Tuning an antibody against a DUF4258 domain-containing protein

The site on this DUF4258 domain-containing protein, from a Syntrophomonadaceae bacterium, posed a problem common to polar surfaces. Its helices, strands and loops presented lysine, arginine, acidic and amide side chains that water already solvates well, so a binder had to make up for the water it displaced.

The target sequence was: MDIVVSQHAIKRYRKRTFSFDQSDQEVEALLANVVQKGQILSRRPGDVWELKYRDSYVVVDIDIDSDKVTVITFLGDQVYRRWAKKKEIMPRYVPRKVAR

The starting antibody Fv was: VH: QVQLVESGGGVVQPGRSLRLSCAASGFTFSLYEMHWVRQAPGKGLEWVAVIILFGGKKYYTDSVKGRFTISRDNSKNTLYLQMNTLRAEDTAVYYCARDSNGKEVLYYGGMDVWGKGTTVTVSS VL: DIQMTQSPSSLSASVGDRVTITCRASQSINSGLNWYQQKPGKAPKLLIYAASSLQSGVPSRFSGSGSGTDFTLTISSLQPEDFATYYCQQNYGNADTFGGGTKVEIK

Predicted structure:
Amino acid sequence: MDIVVSQHAIKRYRKRTFSFDQSDQEVEALLANVVQKGQILSRRPGDVWELKYRDSYVVVDIDIDSDKVTVITFLGDQVYRRWAKKKEIMPRYVPRKVAR
Amino acid sequence: QVQLVESGGGVVQPGRSLRLSCAASGFTFSLYEMHWVRQAPGKGLEWVAVIILFGGKKYYTDSVKGRFTISRDNSKNTLYLQMNTLRAEDTAVYYCARDSNGKEVLYYGGMDVWGKGTTVTVSS
Amino acid sequence: DIQMTQSPSSLSASVGDRVTITCRASQSINSGLNWYQQKPGKAPKLLIYAASSLQSGVPSRFSGSGSGTDFTLTISSLQPEDFATYYCQQNYGNADTFGGGTKVEIK
Repeated sequence: MDIVVSQHAIKRYRKRTFSFDQSDQEVEALLANVVQKGQILSRRPGDVWELKYRDSYVVVDIDIDSDKVTVITFLGDQVYRRWAKKKEIMPRYVPRKVAR
Repeated sequence: QVQLVESGGGVVQPGRSLRLSCAASGFTFSLYEMHWVRQAPGKGLEWVAVIILFGGKKYYTDSVKGRFTISRDNSKNTLYLQMNTLRAEDTAVYYCARDSNGKEVLYYGGMDVWGKGTTVTVSS
Repeated sequence: DIQMTQSPSSLSASVGDRVTITCRASQSINSGLNWYQQKPGKAPKLLIYAASSLQSGVPSRFSGSGSGTDFTLTISSLQPEDFATYYCQQNYGNADTFGGGTKVEIK
């Protein structure tokens, strides 16, 4: 299974952890680790999945036909999520389309 | 041959500090999450801490938060545990352990390689 | 923290017996549960990961089952080398936790 990390997820990781000193490769590895070791929390509209590994949360697209998992975004860690909850700005994933 | 060797244990008075080291060999250390697990005499296993790849995130059991710091130096293939403000209840054998690594999606892992442990005794 | 309640705390068994050890989590941990064996004076050894996956080099008489909150380690036919203490451990939460252990003794 190939793991692909989007540039959007890398930007979100840096913004939501305030970690600007890590290389793109290091952030990619950290986000891929959530896919490798994480657990599914929920299925979301648009055939995407929320995963959690410890306090790290991501949204992924799982494409079984191409044997690929794409990390679409990073929802935050415990520090950010507590902060965002107090500000009532919790991140919401809105799928590009909902098809049936 | 994959190996982990702990060092730095000893006898110390309460309130003092101690630094444990774990030397890793036989695998690409930087690709693995690393743990400390302790065992008090005659007691069960207690998880202490984990450090994620590249030192990005660290997690601790509640009883050591604010007192212990896990760290790693990937250039030296070495894991560390800095233990400050030691208490009698910190007396234990301390193991370092490697979390497993896999290519599969949703690989929940376990600690697949352990050191022999180093003994820390906190007594007056 | 997620609490793990392991039972029994000890048991006595004979070679050839089927042995069953259970762990209960204080909340759902999906399949984030591992099983370890520890012999006196030795470091623990990983037996089962992800609730039911057998670690490489571990005999097939060991098996794990369960998901959510209730988990079981089974030894189908106990061997002399299986007399040890067994621990479950969850790695679903932010922090890991071990169960209290089950000492398996020779009858």

Residues are numbered sequentially along each chain, not by an antibody scheme. Every structure and binding effect described here was computed rather than measured. Each mutant was made from the current lead, initially the starting antibody, and compared with it.

The first mutant carried heavy-chain E104D in CDR-H3, where Glu104 only grazed target Gln36. Put simply, it was predicted to stick about as tightly as before, and the lead was unchanged. Asp104 grazed the same residue, suggesting that the length of this peripheral acid mattered little.

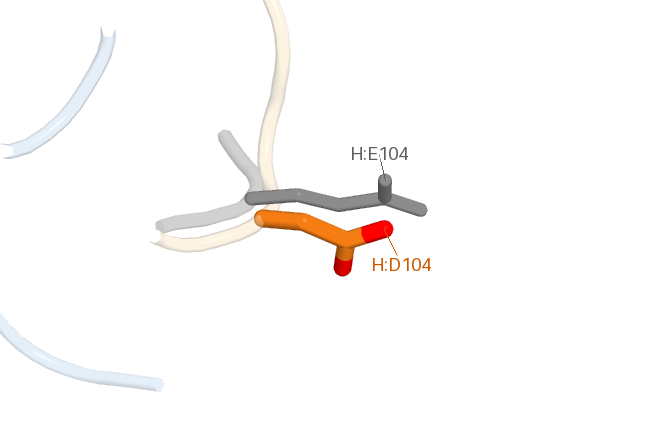
Heavy-chain E104D is shown with the old side chain gray and the new one orange, while target residues, blue in close-ups, lie too far away to be drawn. Here and below, any dashes link polar atoms that lie close in one sampled model; the text goes by what most predictions agree on, which may be fewer bonds.

Heavy-chain I52E was paired with light-chain Y92D. Ile52 in CDR-H2 lay at the fringe of target Leu30, Tyr53 and Arg54, while Tyr92 in CDR-L3 rested against target Gln39 and Lys52 and made a backbone hydrogen bond to the latter. After these replacements, predicted affinity was far lower, and the pair was dropped. No reliable bound structure emerged. Partly burying new charges may have been costly, but neither replacement could be singled out.

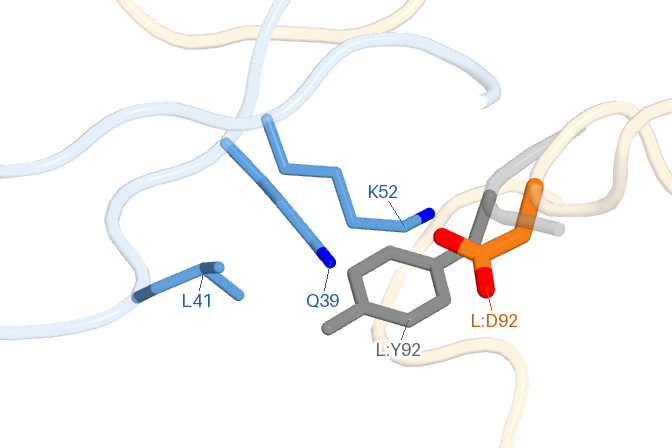
Light-chain Y92D is shown with target Gln39, Leu41 and Lys52.

Another mutant combined heavy-chain E33F and Y108E. Glu33 in CDR-H1 formed a salt bridge with target Lys37 and hydrogen bonds to target Asn33 and Tyr53, while Tyr108 in CDR-H3 lay against target Gly38 and Gln39. Computationally, this mutant bound very unfavorably compared with the current lead and was set aside. Its placement was uncertain, though phenylalanine could not have supplied the glutamate's polar bonds.

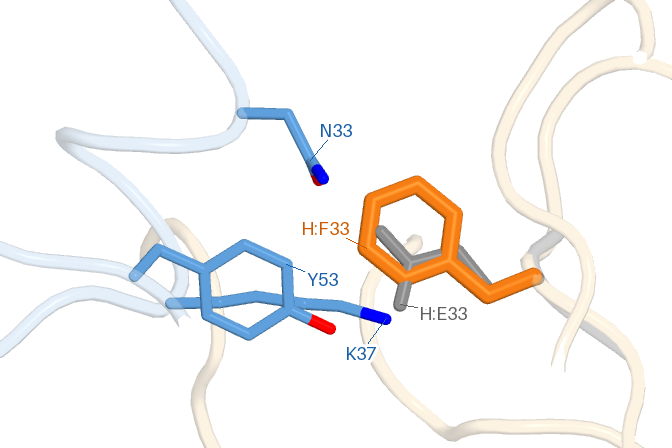
Heavy-chain E33F is overlaid on the lead's pose beside target Asn33, Lys37 and Tyr53.

Heavy-chain L53A and G56N both altered CDR-H2, where Leu53 leaned on target Asn33 and Gly56 skimmed target Gln22. With the current lead as the baseline, they sharply lowered predicted affinity and were not kept. The complex could not be modelled with confidence. Lost leucine packing or lost glycine flexibility could have been responsible.

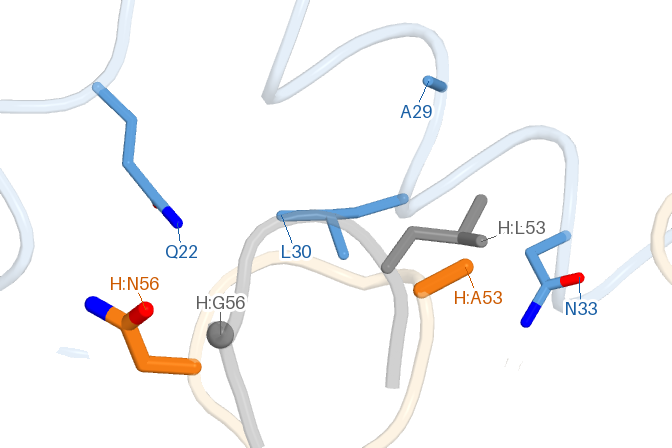
Heavy-chain L53A and G56N are overlaid on the lead's pose near target Gln22, Ala29, Leu30 and Asn33.

Heavy-chain Y107F came with light-chain G32E. Tyr107 in CDR-H3 shared a backbone-to-backbone hydrogen bond with target Gln36, and Gly32 in CDR-L1 just reached target Gln39. Per the model, the pair probably impaired recognition severely, so the lead stood. No dependable pose was found. Because phenylalanine can make the same backbone bond, the new acid seemed the likelier cause.

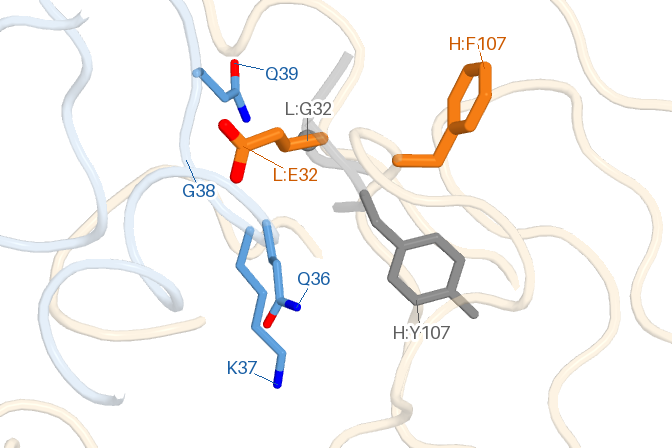
Heavy-chain Y107F and light-chain G32E are overlaid on the lead's pose with target Gln36 through Gln39.

Light-chain G32R and Y92F changed the glycine near target Gln39 and the tyrosine resting on target Gln39 and Lys52. Following these replacements, the complex was predicted to be more stable, and this mutant became the current lead. Arg32 hydrogen-bonded to the backbone of target Lys37 and Gly38. Phe92 kept the Gln39 packing and the backbone bond to Lys52, but no longer packed against that lysine. Arginine's long reach and hydrogen-bond donors suit exposed backbone carbonyls and plausibly explained the gain, although neither replacement was tested alone.

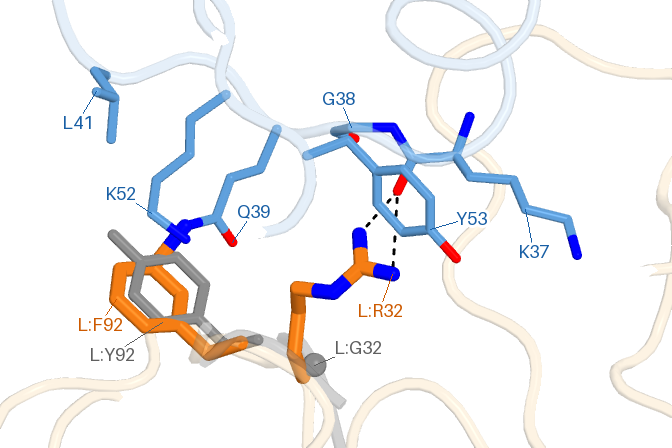
Light-chain G32R and Y92F are shown with target Lys37, Gly38, Gln39 and Lys52.

Heavy-chain V50Y was combined with light-chain R32Q. Val50 in CDR-H2 sat against target Arg54, and Arg32 held the target backbone. In short, the mutant was expected to stick far less tightly and was discarded. With no trustworthy structure, crowding by tyrosine and the shorter reach of glutamine both remained possible causes.

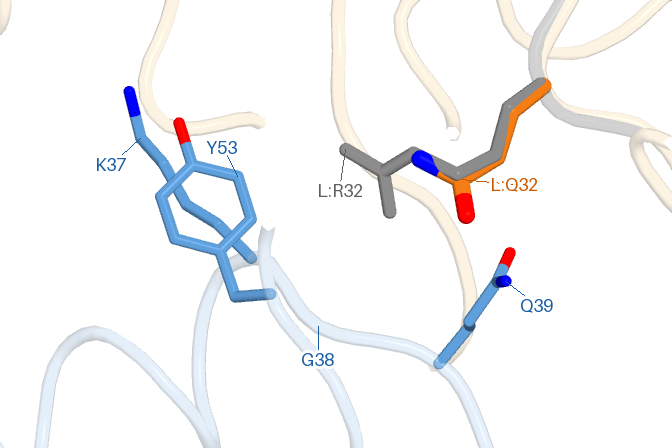
Light-chain R32Q is overlaid on the lead's pose beside target Lys37, Gly38, Gln39 and Tyr53.

Light-chain R32D changed only the arginine bonded to the backbone of target Lys37 and Gly38. Afterward, computed affinity was much lower, and Arg32 stayed. The binding geometry was unresolved, but aspartate cannot donate those hydrogen bonds, and its charge would probably be unwelcome beside carbonyl oxygens.

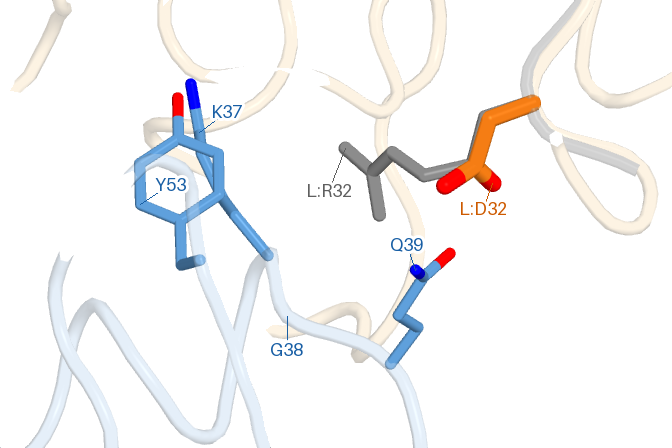
Light-chain R32D is overlaid on the lead's pose beside target Lys37, Gly38, Gln39 and Tyr53.

Heavy-chain E33I replaced the glutamate that engaged target Asn33, Lys37 and Tyr53. In the calculations, this mutant bound far less favorably than the current lead and was dropped. It yielded no convincing pose. A hydrocarbon side chain presumably left these polar groups without a partner, as phenylalanine may have done earlier.

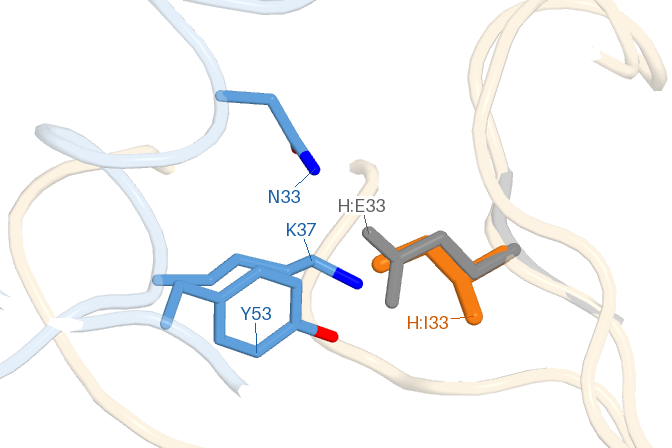
Heavy-chain E33I is overlaid on the lead's pose with target Asn33, Lys37 and Tyr53.

Light-chain F92N removed the ring lying against target Gln39. Relative to the current lead, predicted affinity stayed near baseline, and Phe92 was retained. Asn92 hydrogen-bonded to Gln39, while the backbone bond to target Lys52 was gone. A neutral polar contact could apparently stand in for aromatic packing here.

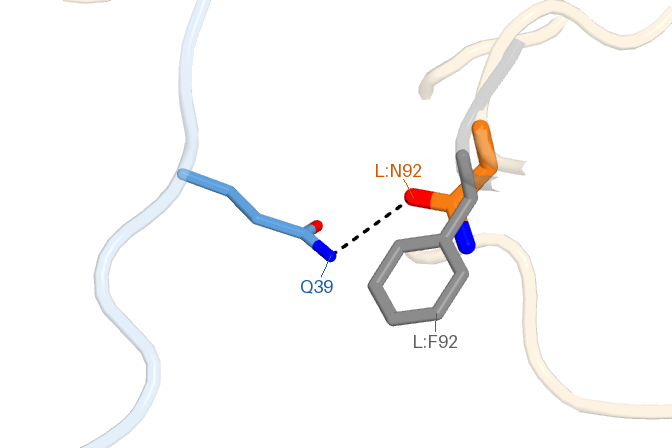
Light-chain F92N is shown with target Gln39.

Light-chain N94R altered a CDR-L3 asparagine that nestled against target Asp55 and hydrogen-bonded with target Arg54, Asp55 and Gln78, partly through backbone atoms. According to the model, it probably weakened recognition greatly, and it was not adopted. The antibody could not be placed reliably. Arginine may have been too long for this compact network, or repelled by target Arg54.

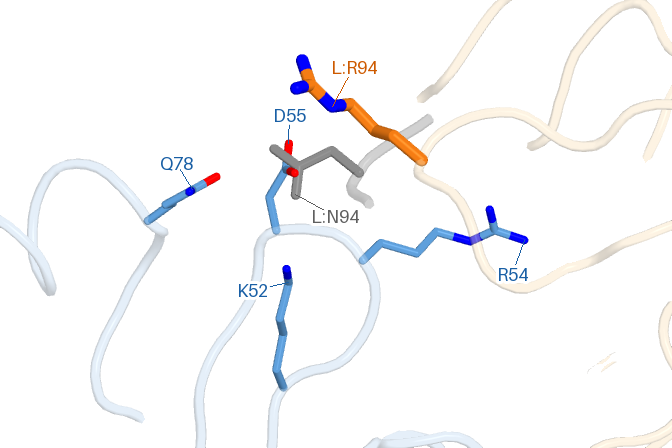
Light-chain N94R is shown with target Lys52, Arg54, Asp55 and Gln78.

Heavy-chain V50A trimmed the valine that sat against target Arg54. Following this replacement, the modelled complex was about equally stable, and the lead kept Val50. Ala50 scarcely reached Arg54, but heavy-chain Glu33 gained a salt bridge to that arginine while losing its hydrogen bond to target Asn33. Heavy-chain Ile52 and Leu53 also settled against target Leu30 and Ala29, respectively. These gains and losses may have cancelled out.

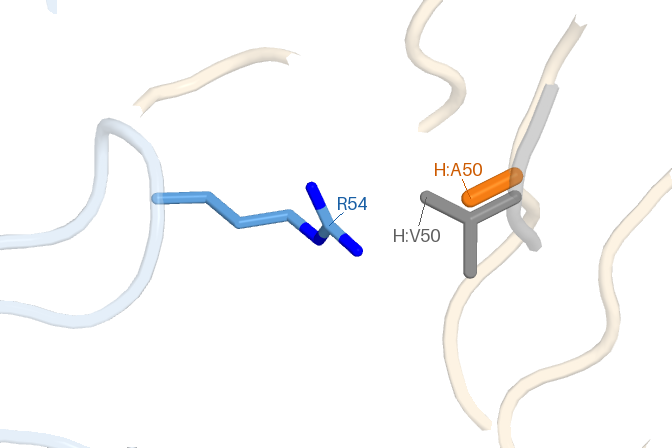
Heavy-chain V50A is shown with target Arg54.

Heavy-chain E33D shortened the acid that bonded to target Asn33, Lys37 and Tyr53. Put simply, the antibody was predicted to stick more tightly, and this mutant became the current lead. Asp33 preserved the salt bridge and hydrogen bonds, though not the glutamate's packing. Heavy-chain Ile52 now met target Tyr53, and heavy-chain Leu53 spread onto target Ala29 and Leu30, while heavy-chain Tyr107 lost its backbone bond to target Gln36. The shorter acid probably let CDR-H2 draw closer without sacrificing the charge pairing.

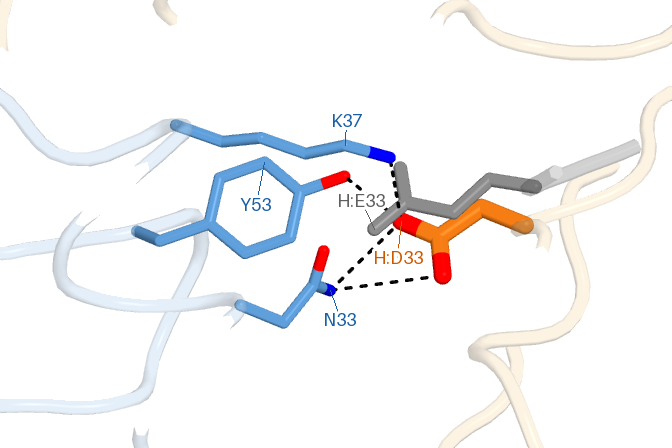
Heavy-chain E33D is shown with target Asn33, Lys37 and Tyr53.

Light-chain R32E reversed the charge of the arginine that bonded to the backbone of target Lys37 and Gly38 and now also rested on target Gln39. After the replacement, predicted affinity was far lower, and the lead was unchanged. No credible bound arrangement emerged. As with aspartate, an acid seemed a poor partner for these carbonyls, even with added length.

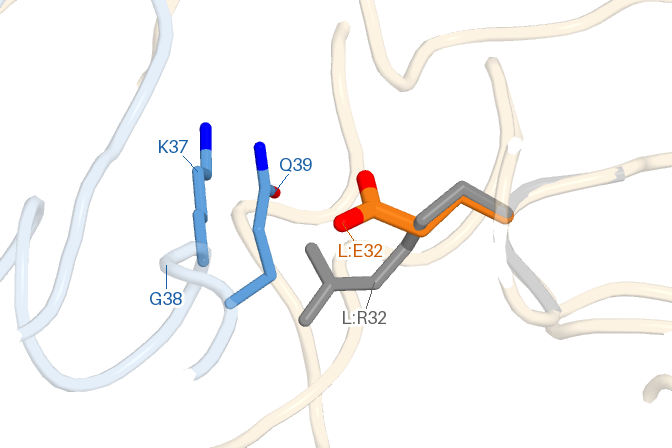
Light-chain R32E is overlaid on the lead's pose with target Lys37, Gly38 and Gln39.

Heavy-chain K57E and D99G were made together. Lys57 in CDR-H2 formed salt bridges with target Asp55 and Asp77, and Asp99 in CDR-H3 paired with target Lys37. Computationally, the mutant bound much less favorably than the current lead and was rejected. Its contacts could not be established. Placing an acid beside the target's aspartates probably caused repulsion, although losing Asp99 may also have contributed.

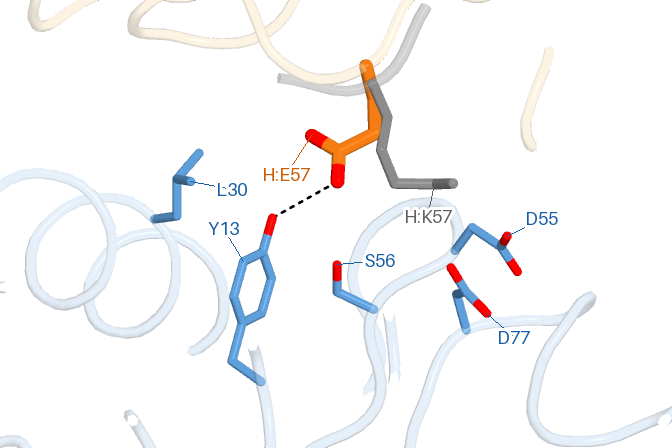
Heavy-chain K57E is shown with target Asp55, Ser56 and Asp77.

Heavy-chain L53T accompanied heavy-chain E104Y. Leu53 covered target Ala29, Leu30 and Asn33, whereas Glu104 only brushed target Gln36. Against the current lead, the pair steeply lowered computed affinity and was not carried forward. The pose was uncertain. Smaller, more polar threonine may have covered the helix poorly, consistent with the mutant containing L53A, but neither leucine replacement was isolated.

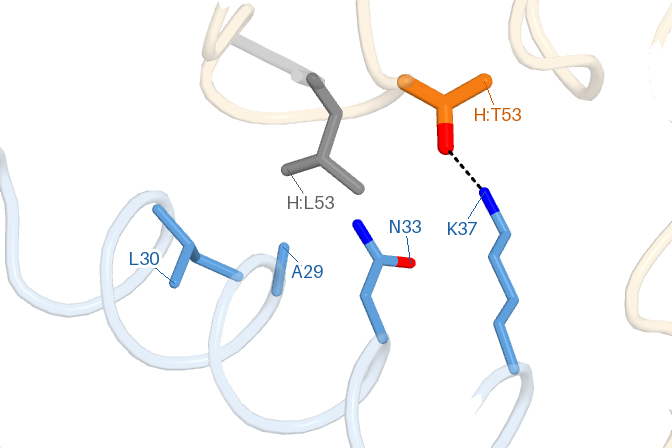
Heavy-chain L53T is shown with target Ala29, Leu30, Asn33 and Lys37.

Heavy-chain D99S was joined with light-chain R32H. Asp99 paired with the charge of target Lys37, while Arg32 engaged target Lys37 through Gly38 and Gln39. Per the model, the replacements probably impaired recognition, and the lead stood. Ser99 and His32 made only glancing contact with those residues. Heavy-chain Asn101 gained a hydrogen bond to target Lys37, and heavy-chain Tyr107 and Tyr108 gained backbone bonds to target Gln36, but these apparently did not offset the lost salt bridge and arginine contacts.

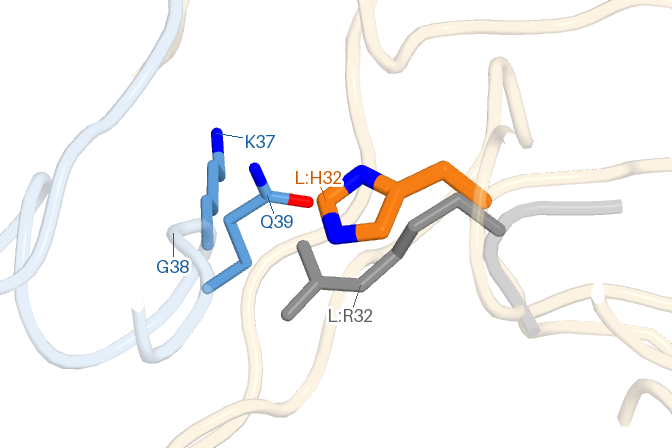
Light-chain R32H is shown with target Lys37, Gly38 and Gln39.

The best design overall carried heavy-chain E33D with light-chain G32R and Y92F. It was predicted to bind far better than the starting antibody, and its interface was modelled with moderate confidence.

Its sequence was: VH: QVQLVESGGGVVQPGRSLRLSCAASGFTFSLYDMHWVRQAPGKGLEWVAVIILFGGKKYYTDSVKGRFTISRDNSKNTLYLQMNTLRAEDTAVYYCARDSNGKEVLYYGGMDVWGKGTTVTVSS VL: DIQMTQSPSSLSASVGDRVTITCRASQSINSRLNWYQQKPGKAPKLLIYAASSLQSGVPSRFSGSGSGTDFTLTISSLQPEDFATYYCQQNFGNADTFGGGTKVEIK

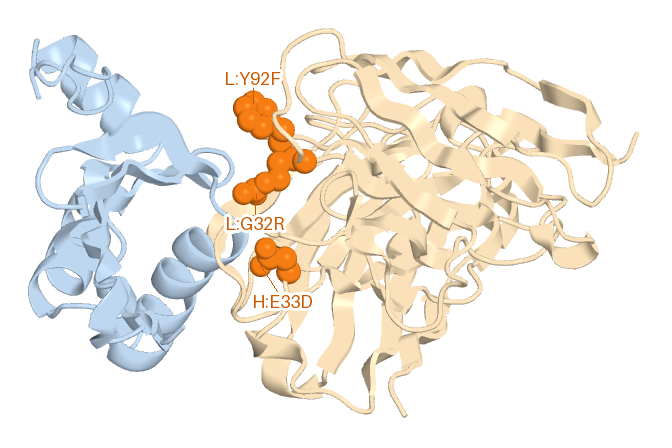
The final complex is shown with the target pale blue, the antibody pale orange, and the side chains from heavy-chain E33D and light-chain G32R and Y92F as orange spheres.

The predictions favored a binder that engaged both the side chain and the backbone of target Lys37. That meant an acid at heavy-chain position 33, preferably aspartate, and arginine at light-chain position 32 to donate hydrogen bonds to the backbone. They also favored compact, polar asparagine over arginine at light-chain position 94, beside target Arg54 and Asp55. Paired replacements gave less direct support for heavy-chain Asp99 at target Lys37, heavy-chain Lys57 at target Asp55 and Asp77, and hydrophobic heavy-chain Leu53 against the target helix.

The models tolerated alanine at heavy-chain position 50, aspartate at heavy-chain position 104 and asparagine at light-chain position 92, without rewarding them. The clearest things to avoid were acids at light-chain position 32, hydrophobic side chains at heavy-chain position 33 and arginine at light-chain position 94.